# Substitutions in a nanobody against a Pseudomonas DUF2945 protein

The target was a DUF2945 domain-containing protein from an unclassified Pseudomonas.

Target sequence: MAHAFKVGDHVRWNSDVGHVVGVVTKVHIKDTEFMGRHRPASKDAPQYEVKSDKTGHLALHKEEALEKVRA

Starting nanobody, numbered sequentially along the chain: QVQLQESGGGLVQAGDSLRLSCAASGRISSSYTMGWFRQAPGKEREFVAASDSSTRYADSVKGRFTISRNNAKNTVYLQMNSLKPEDTAVYYCVAAYFETDDDDGDDVIETYWGQGTQVTVSS

In silico complex, binder last:
Amino acid sequence: MAHAFKVGDHVRWNSDVGHVVGVVTKVHIKDTEFMGRHRPASKDAPQYEVKSDKTGHLALHKEEALEKVRA
Amino acid sequence: QVQLQESGGGLVQAGDSLRLSCAASGRISSSYTMGWFRQAPGKEREFVAASDSSTRYADSVKGRFTISRNNAKNTVYLQMNSLKPEDTAVYYCVAAYFETDDDDGDDVIETYWGQGTQVTVSS
Repeated sequence: MAHAFKVGDHVRWNSDVGHVVGVVTKVHIKDTEFMGRHRPASKDAPQYEVKSDKTGHLALHKEEALEKVRA
Repeated sequence: QVQLQESGGGLVQAGDSLRLSCAASGRISSSYTMGWFRQAPGKEREFVAASDSSTRYADSVKGRFTISRNNAKNTVYLQMNSLKPEDTAVYYCVAAYFETDDDDGDDVIETYWGQGTQVTVSS
């Protein structure tokens, strides 16, 4: 089970301002970079790009930081 | 509660310079990374420059663009010199929080984005 979440899944995570809900917009299964910082990723440990429903702002989280929610 | 407001965009000719500014409101600590992304029509958003304990640049802008930061004013700047038509894009200011205490070496990112400012470079 390489991916717990896919593009379009509704998820919840914690941010610096509390619980945030949103949608998965991208799954990175290879190493990636954000603002010049290396972010490791693999099929077994993907990085998820998510978009907040409230703000539309993007974040990158590991699988364990996310919980799937019903729409 | 972070709000970012860009300014300084415009229409210029190739070879010109522009300086972008981004004022942050709300509580921004020195642990936030501030930076710039850009997005040209029909293309994916592209990293341009970032400032925290260091400065980092995309290869396409190294030597031409300089990021600077005034923590007292909660403002980040992007000095863009020797502009090319390829630099035409909407430029977004970003503030990001990176978790530095990783249990497996990975970061958790929270991001805040401005509305964007248009930079158009004609030949």

All structures and changes in binding reported here were computed, not measured.

## 1. R56F

With R56F, the binder was predicted to grip the target about as well as before, and the starting design remained the parent. In CDR2, R56 had hydrogen-bonded to the backbone of target M35 and lain against target G36 and R37. Phenylalanine kept only the G36 contact. Relief of the repulsion between the two arginines may have offset the lost bond.

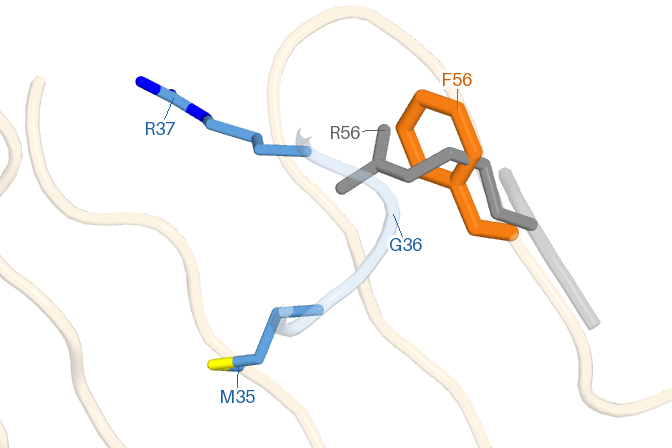
R56F beside target M35, G36 and R37, with the old side chain gray, the new one orange and target residues blue. Each close-up shows one of several predicted models, with close polar atoms joined by dashes; the discussion ignores those that don't recur across predictions.

## 2. D104S

The predicted consequence of D104S was preserved binding, and the parent was kept. This CDR3 residue traded a salt bridge with target K62 for a hydrogen bond to the same lysine, suggesting that a neutral polar group could stand in for the charge.

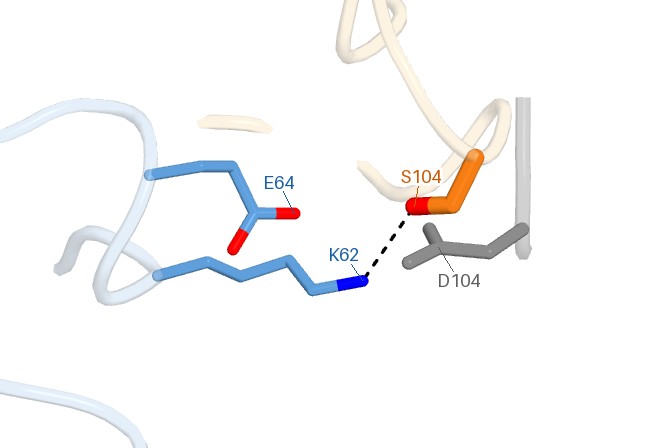
D104S with target K62 and E64.

## 3. D104M and E110F

Once D104M and E110F were introduced, the modelled interaction weakened. In the parent's CDR3, D104 had paired with target K62, while E110 had rested on target S15, near the like charge of D16. The mutant could not be placed reliably. Two hydrophobic replacements may have suited these polar surroundings poorly.

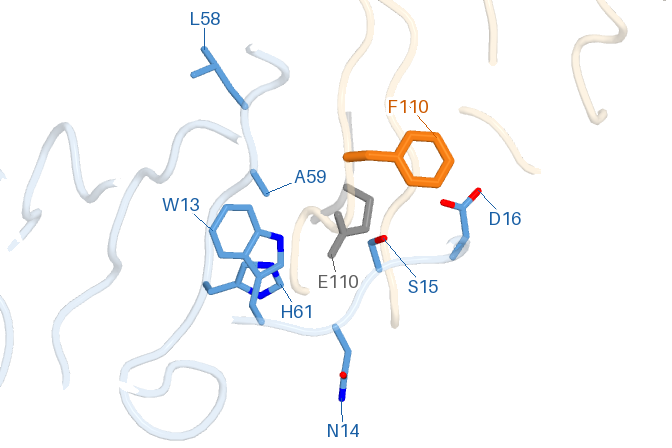
E110F with target W13, N14, S15, D16, L58, A59 and H61.

## 4. G35I and D52N

When G35I and D52N were made, predicted binding went down. Binder G35 in CDR1 had only grazed target M35, and D52 in CDR2 had formed a salt bridge with target R37. No dependable model of the complex emerged, so crowding by isoleucine and loss of the charge both remained possible causes.

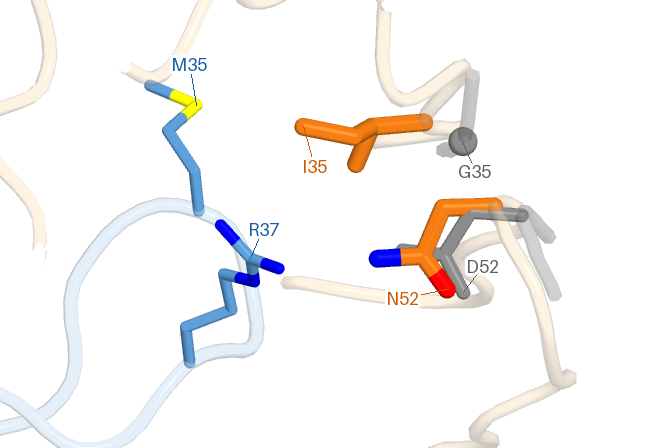
G35I and D52N with target M35 and R37.

## 5. G35L and I109V

G35L and I109V, applied to the parent, yielded a looser predicted binder. I109 in CDR3 had made only glancing contact with target A59 and H61, and the mutant's placement was uncertain. A second setback with a bulky residue at binder position 35 hinted that target M35 needed the space left by glycine, though neither mutant isolated this.

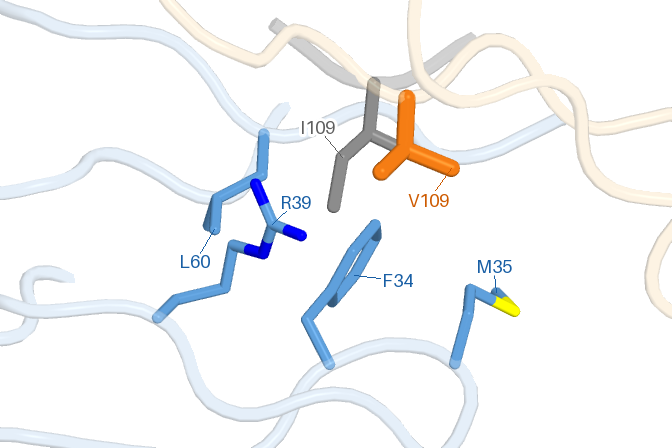
I109V with target F34, M35, R39 and L60.

## 6. D106A

With D106A, the binder gripped the target better in the prediction, and this mutant became the parent. D106 in CDR3 had lacked a consistent partner, whereas A106 made a backbone hydrogen bond to target R39. Binder D104 settled against target P40 and binder D107 paired with target K62, although the bridge from binder D52 to target R37 was lost. Removing one charge from an acidic stretch may have let the loop sit closer.

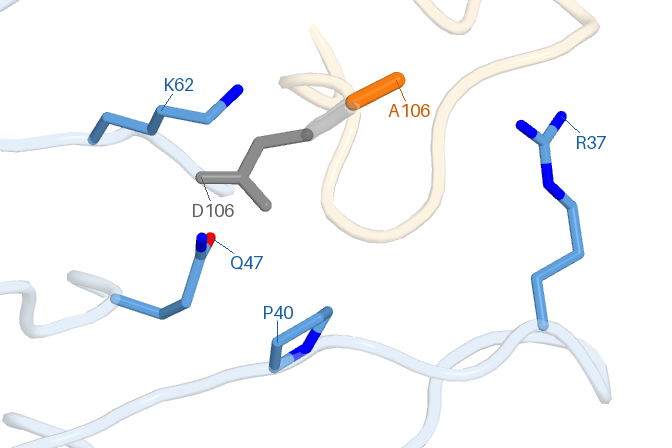
D106A with target R37, P40, Q47 and K62.

## 7. D107E and I109A

The computed consequence of D107E and I109A was weakened binding. The longer E107 kept the hydrogen bonds to target H61 and the K62 backbone but lost the K62 salt bridge. A109 gave up the packing that isoleucine had by then made on target S15. Either CDR3 loss could have been responsible.

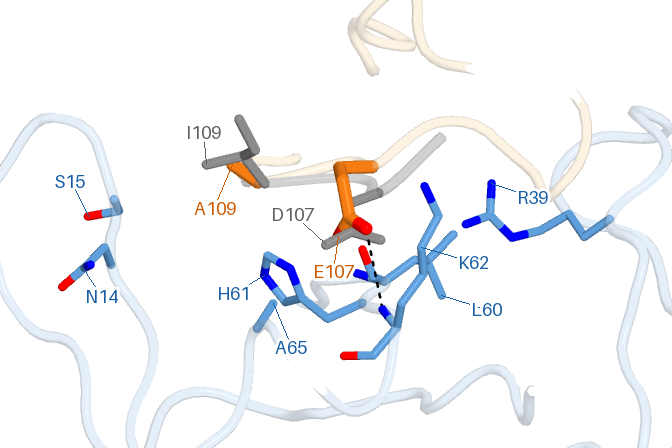
D107E and I109A with target N14, S15, R39, L60, H61, K62 and A65.

## 8. D104G and A106D

Once D104G and A106D were introduced, the predicted interaction weakened. G104 lost the packing on target H38 and P40. The restored D106 kept the backbone bond to target R39 and added a salt bridge with target R37, but binder D107 lost its hydrogen bonds to target H61 and K62. New charge pairs apparently did not compensate for a less well seated loop.

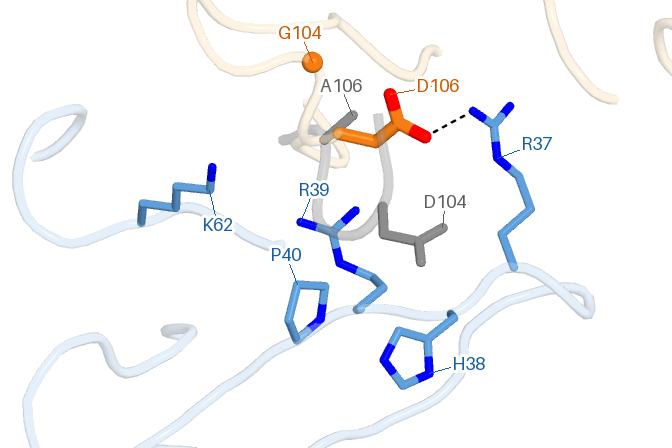
A106D and D104G with target R37, H38, R39, P40 and K62.

## 9. D107S

When D107S was made, computed binding went down. Aspartate had hydrogen-bonded to target H61 and the K62 backbone while pairing with the K62 charge. The short, neutral serine scarcely reached either residue. This single substitution supported the value of a carboxylate at that site.

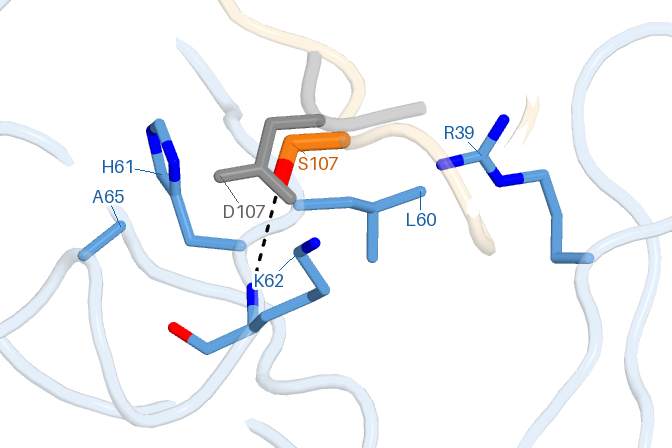
D107S with target R39, L60, H61, K62 and A65.

## 10. V108D and I109Y

V108D and I109Y together yielded a tighter predicted binder, which became the parent. The CDR3 contacts shifted by one residue. D108 took over the role of binder D107 at target H61 and K62. Y109 left target S15, inherited V108's packing on target F34 and L60 and its backbone pairing with L60, and also reached target R39.

The new register seemed to keep an acid at the basic site while setting a larger side chain on the hydrophobic patch. Neither substitution could be credited alone.

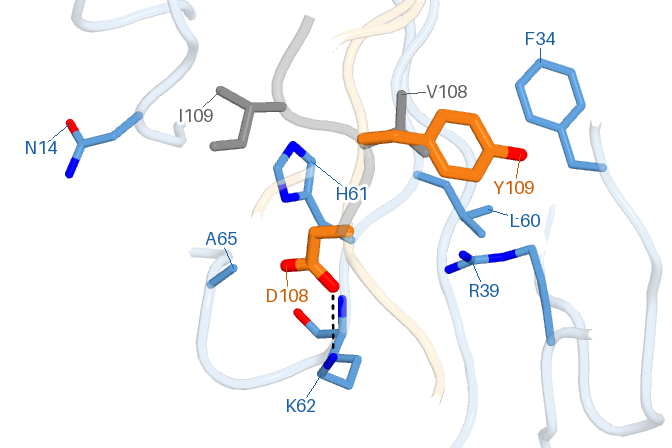
V108D and I109Y with target N14, F34, R39, L60, H61, K62 and A65.

## 11. D104E and Y112F

With D104E and Y112F, the binder was predicted to grip the target far worse, and no trustworthy arrangement was found. D104 had only brushed target P40, but Y112, at the end of CDR3, had hydrogen-bonded to target D16 and lain against D16 and H57. Loss of the tyrosine hydroxyl was the likelier cause, though it was not tested separately.

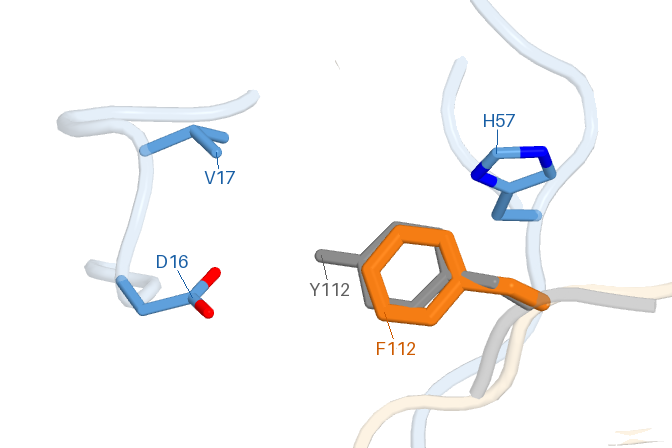
Y112F with target D16, V17 and H57.

## 12. A50Y and E110D

The predicted consequence of A50Y and E110D was greatly weakened binding. A50 in CDR2 had sat against target M35, and E110 in this parent had hydrogen-bonded to target W13, H57 and H61. Tyrosine may have crowded the methionine, and aspartate may have fallen short of those partners, but the model was too uncertain to tell.

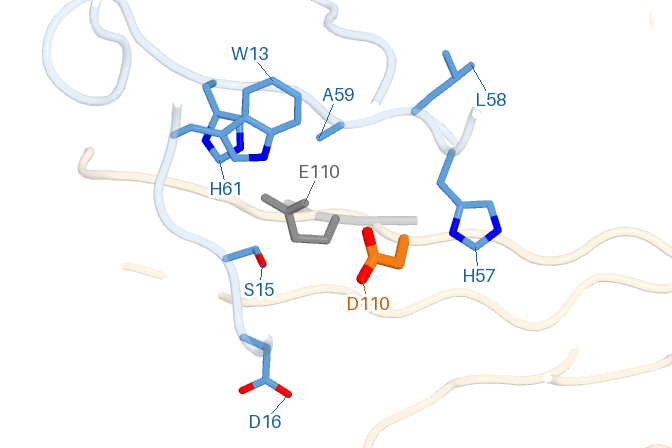
E110D with target W13, S15, D16, H57, L58, A59 and H61.

## 13. D108V and Y109F

Once D108V and Y109F were introduced, the computed interaction weakened. CDR3 slipped back to its earlier register: V108 left target H61 and K62 for F34 and L60, and F109 moved to target S15 and H61. An aromatic ring at binder position 109 was evidently not enough to hold the newer arrangement.

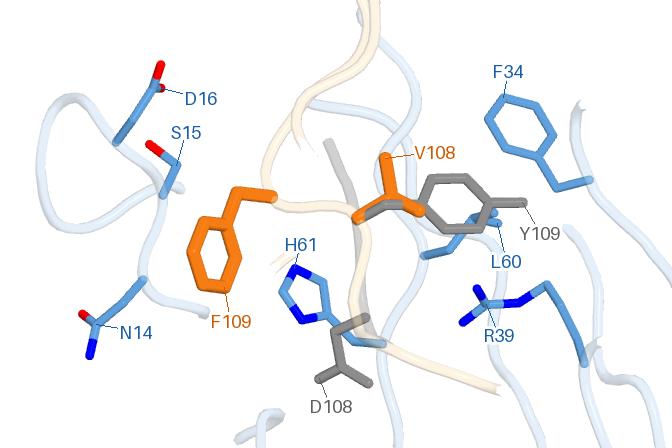
D108V and Y109F with target N14, S15, D16, F34, R39, L60 and H61.

## 14. D108T

When D108T was made, predicted binding dropped. Threonine still touched target H61 but lost the hydrogen bonds to H61 and the K62 backbone, along with the K62 salt bridge. As with D107S, a hydroxyl appeared to be a poor replacement for the carboxylate facing this site.

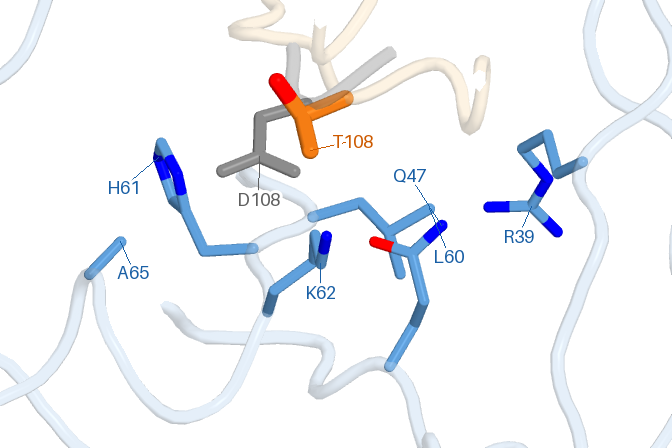
D108T with target R39, Q47, L60, H61, K62 and A65.

## 15. R56K and E99Q

R56K and E99Q, applied to the parent, yielded a binder predicted to be tighter, and both were carried forward. K56 stayed on target G36, still near the positive R37, and lost the bond to the target M35 backbone. In CDR3, E99 had hardly met the target, whereas Q99 hydrogen-bonded to the backbone of target N14. An amide can donate a hydrogen bond where a carboxylate cannot, which might explain the gain, but the substitutions were not separated.

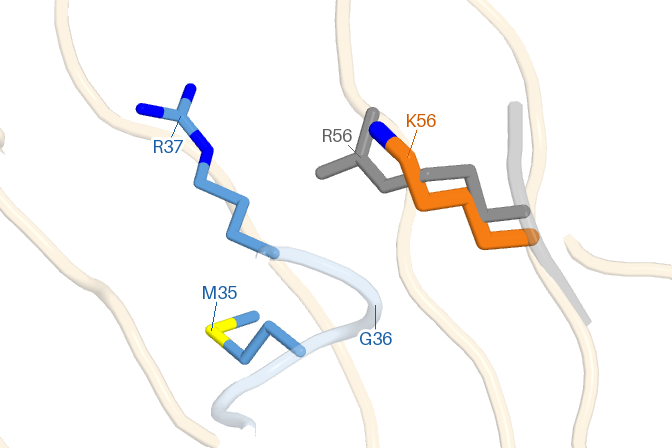
R56K with target M35, G36 and R37.

## 16. Y97R and Y109M

With Y97R and Y109M, the modelled grip on the target worsened. The direct contacts of these CDR3 residues did not explain this: R97 still lay against target D16, and M109 kept target F34, R39 and L60. The cost may have been indirect, since binder F98 came off target F34, and binder Q99 and D108 lost their hydrogen bonds to target N14 and H61, respectively.

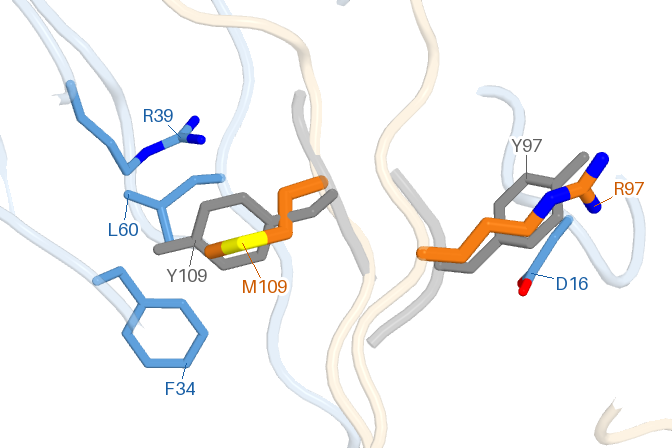
Y109M and Y97R with target D16, F34, R39 and L60.

## 17. Y109D and E110L

The computed consequence of Y109D and E110L was much weaker binding. D109 formed a salt bridge with target R39 but abandoned target F34 and L60, while leucine could not supply E110's hydrogen bonds to target W13, H57 and H61. The binder shifted on the target, and its Y32 and Y97 lost contact with target D16. One charge pair apparently could not replace two neighboring anchors.

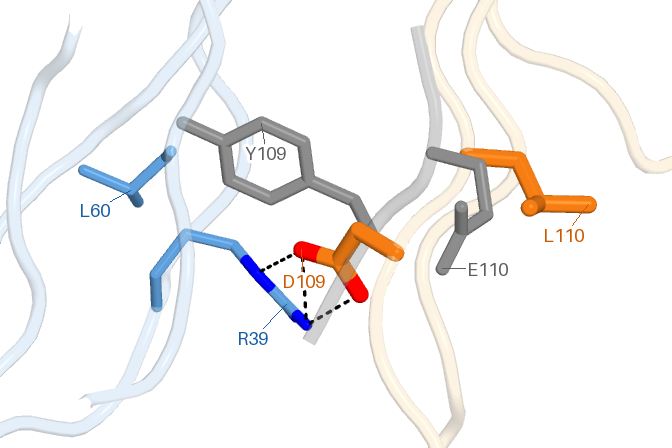
E110L and Y109D with target R39 and L60, the old binder overlaid on the new pose.

## The best design and what the predictions favored

Mutant 15 was the best overall, carrying R56K, E99Q, D106A, V108D and I109Y. It was predicted to bind far better than the starting design, with moderate confidence in the modelled interface.

Final sequence: QVQLQESGGGLVQAGDSLRLSCAASGRISSSYTMGWFRQAPGKEREFVAASDSSTKYADSVKGRFTISRNNAKNTVYLQMNSLKPEDTAVYYCVAAYFQTDDDDGADDYETYWGQGTQVTVSS

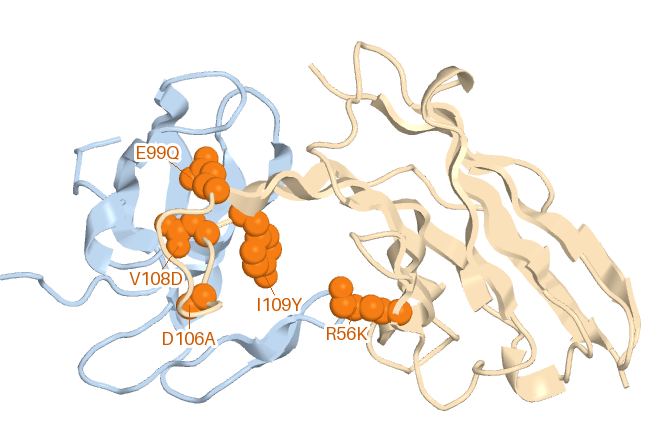
The final complex, with the target pale blue, the binder pale orange and side chains that differ from the start as orange spheres.

The predictions favored an interface carried largely by binder residues 108 to 112. Aspartate at 108 faced target H61 and K62, and tyrosine at 109 covered target F34, R39 and L60. Glutamate at 110 reached target W13, H57 and H61, and tyrosine at 112 hydrogen-bonded to target D16. The backbones of binder Y109 and T111 paired with those of target L60 and L58. Alanine was preferred to aspartate at binder position 106, and glutamine at 99 was favored together with lysine at 56. Elsewhere, binder T33, F37, F47, A50 and V94 surrounded target M35, while binder D52 and D107 paired with target R37.

The clearest change to avoid was replacing the aspartate facing target H61 and K62 with a small neutral residue. Paired substitutions also argued, less directly, against bulk at binder positions 35 and 50, a shorter or hydrophobic residue at 110, and replacing either tyrosine at 109 or 112. Extra salt bridges did not rescue predicted binding when CDR3 lost its packing and hydrogen bonds.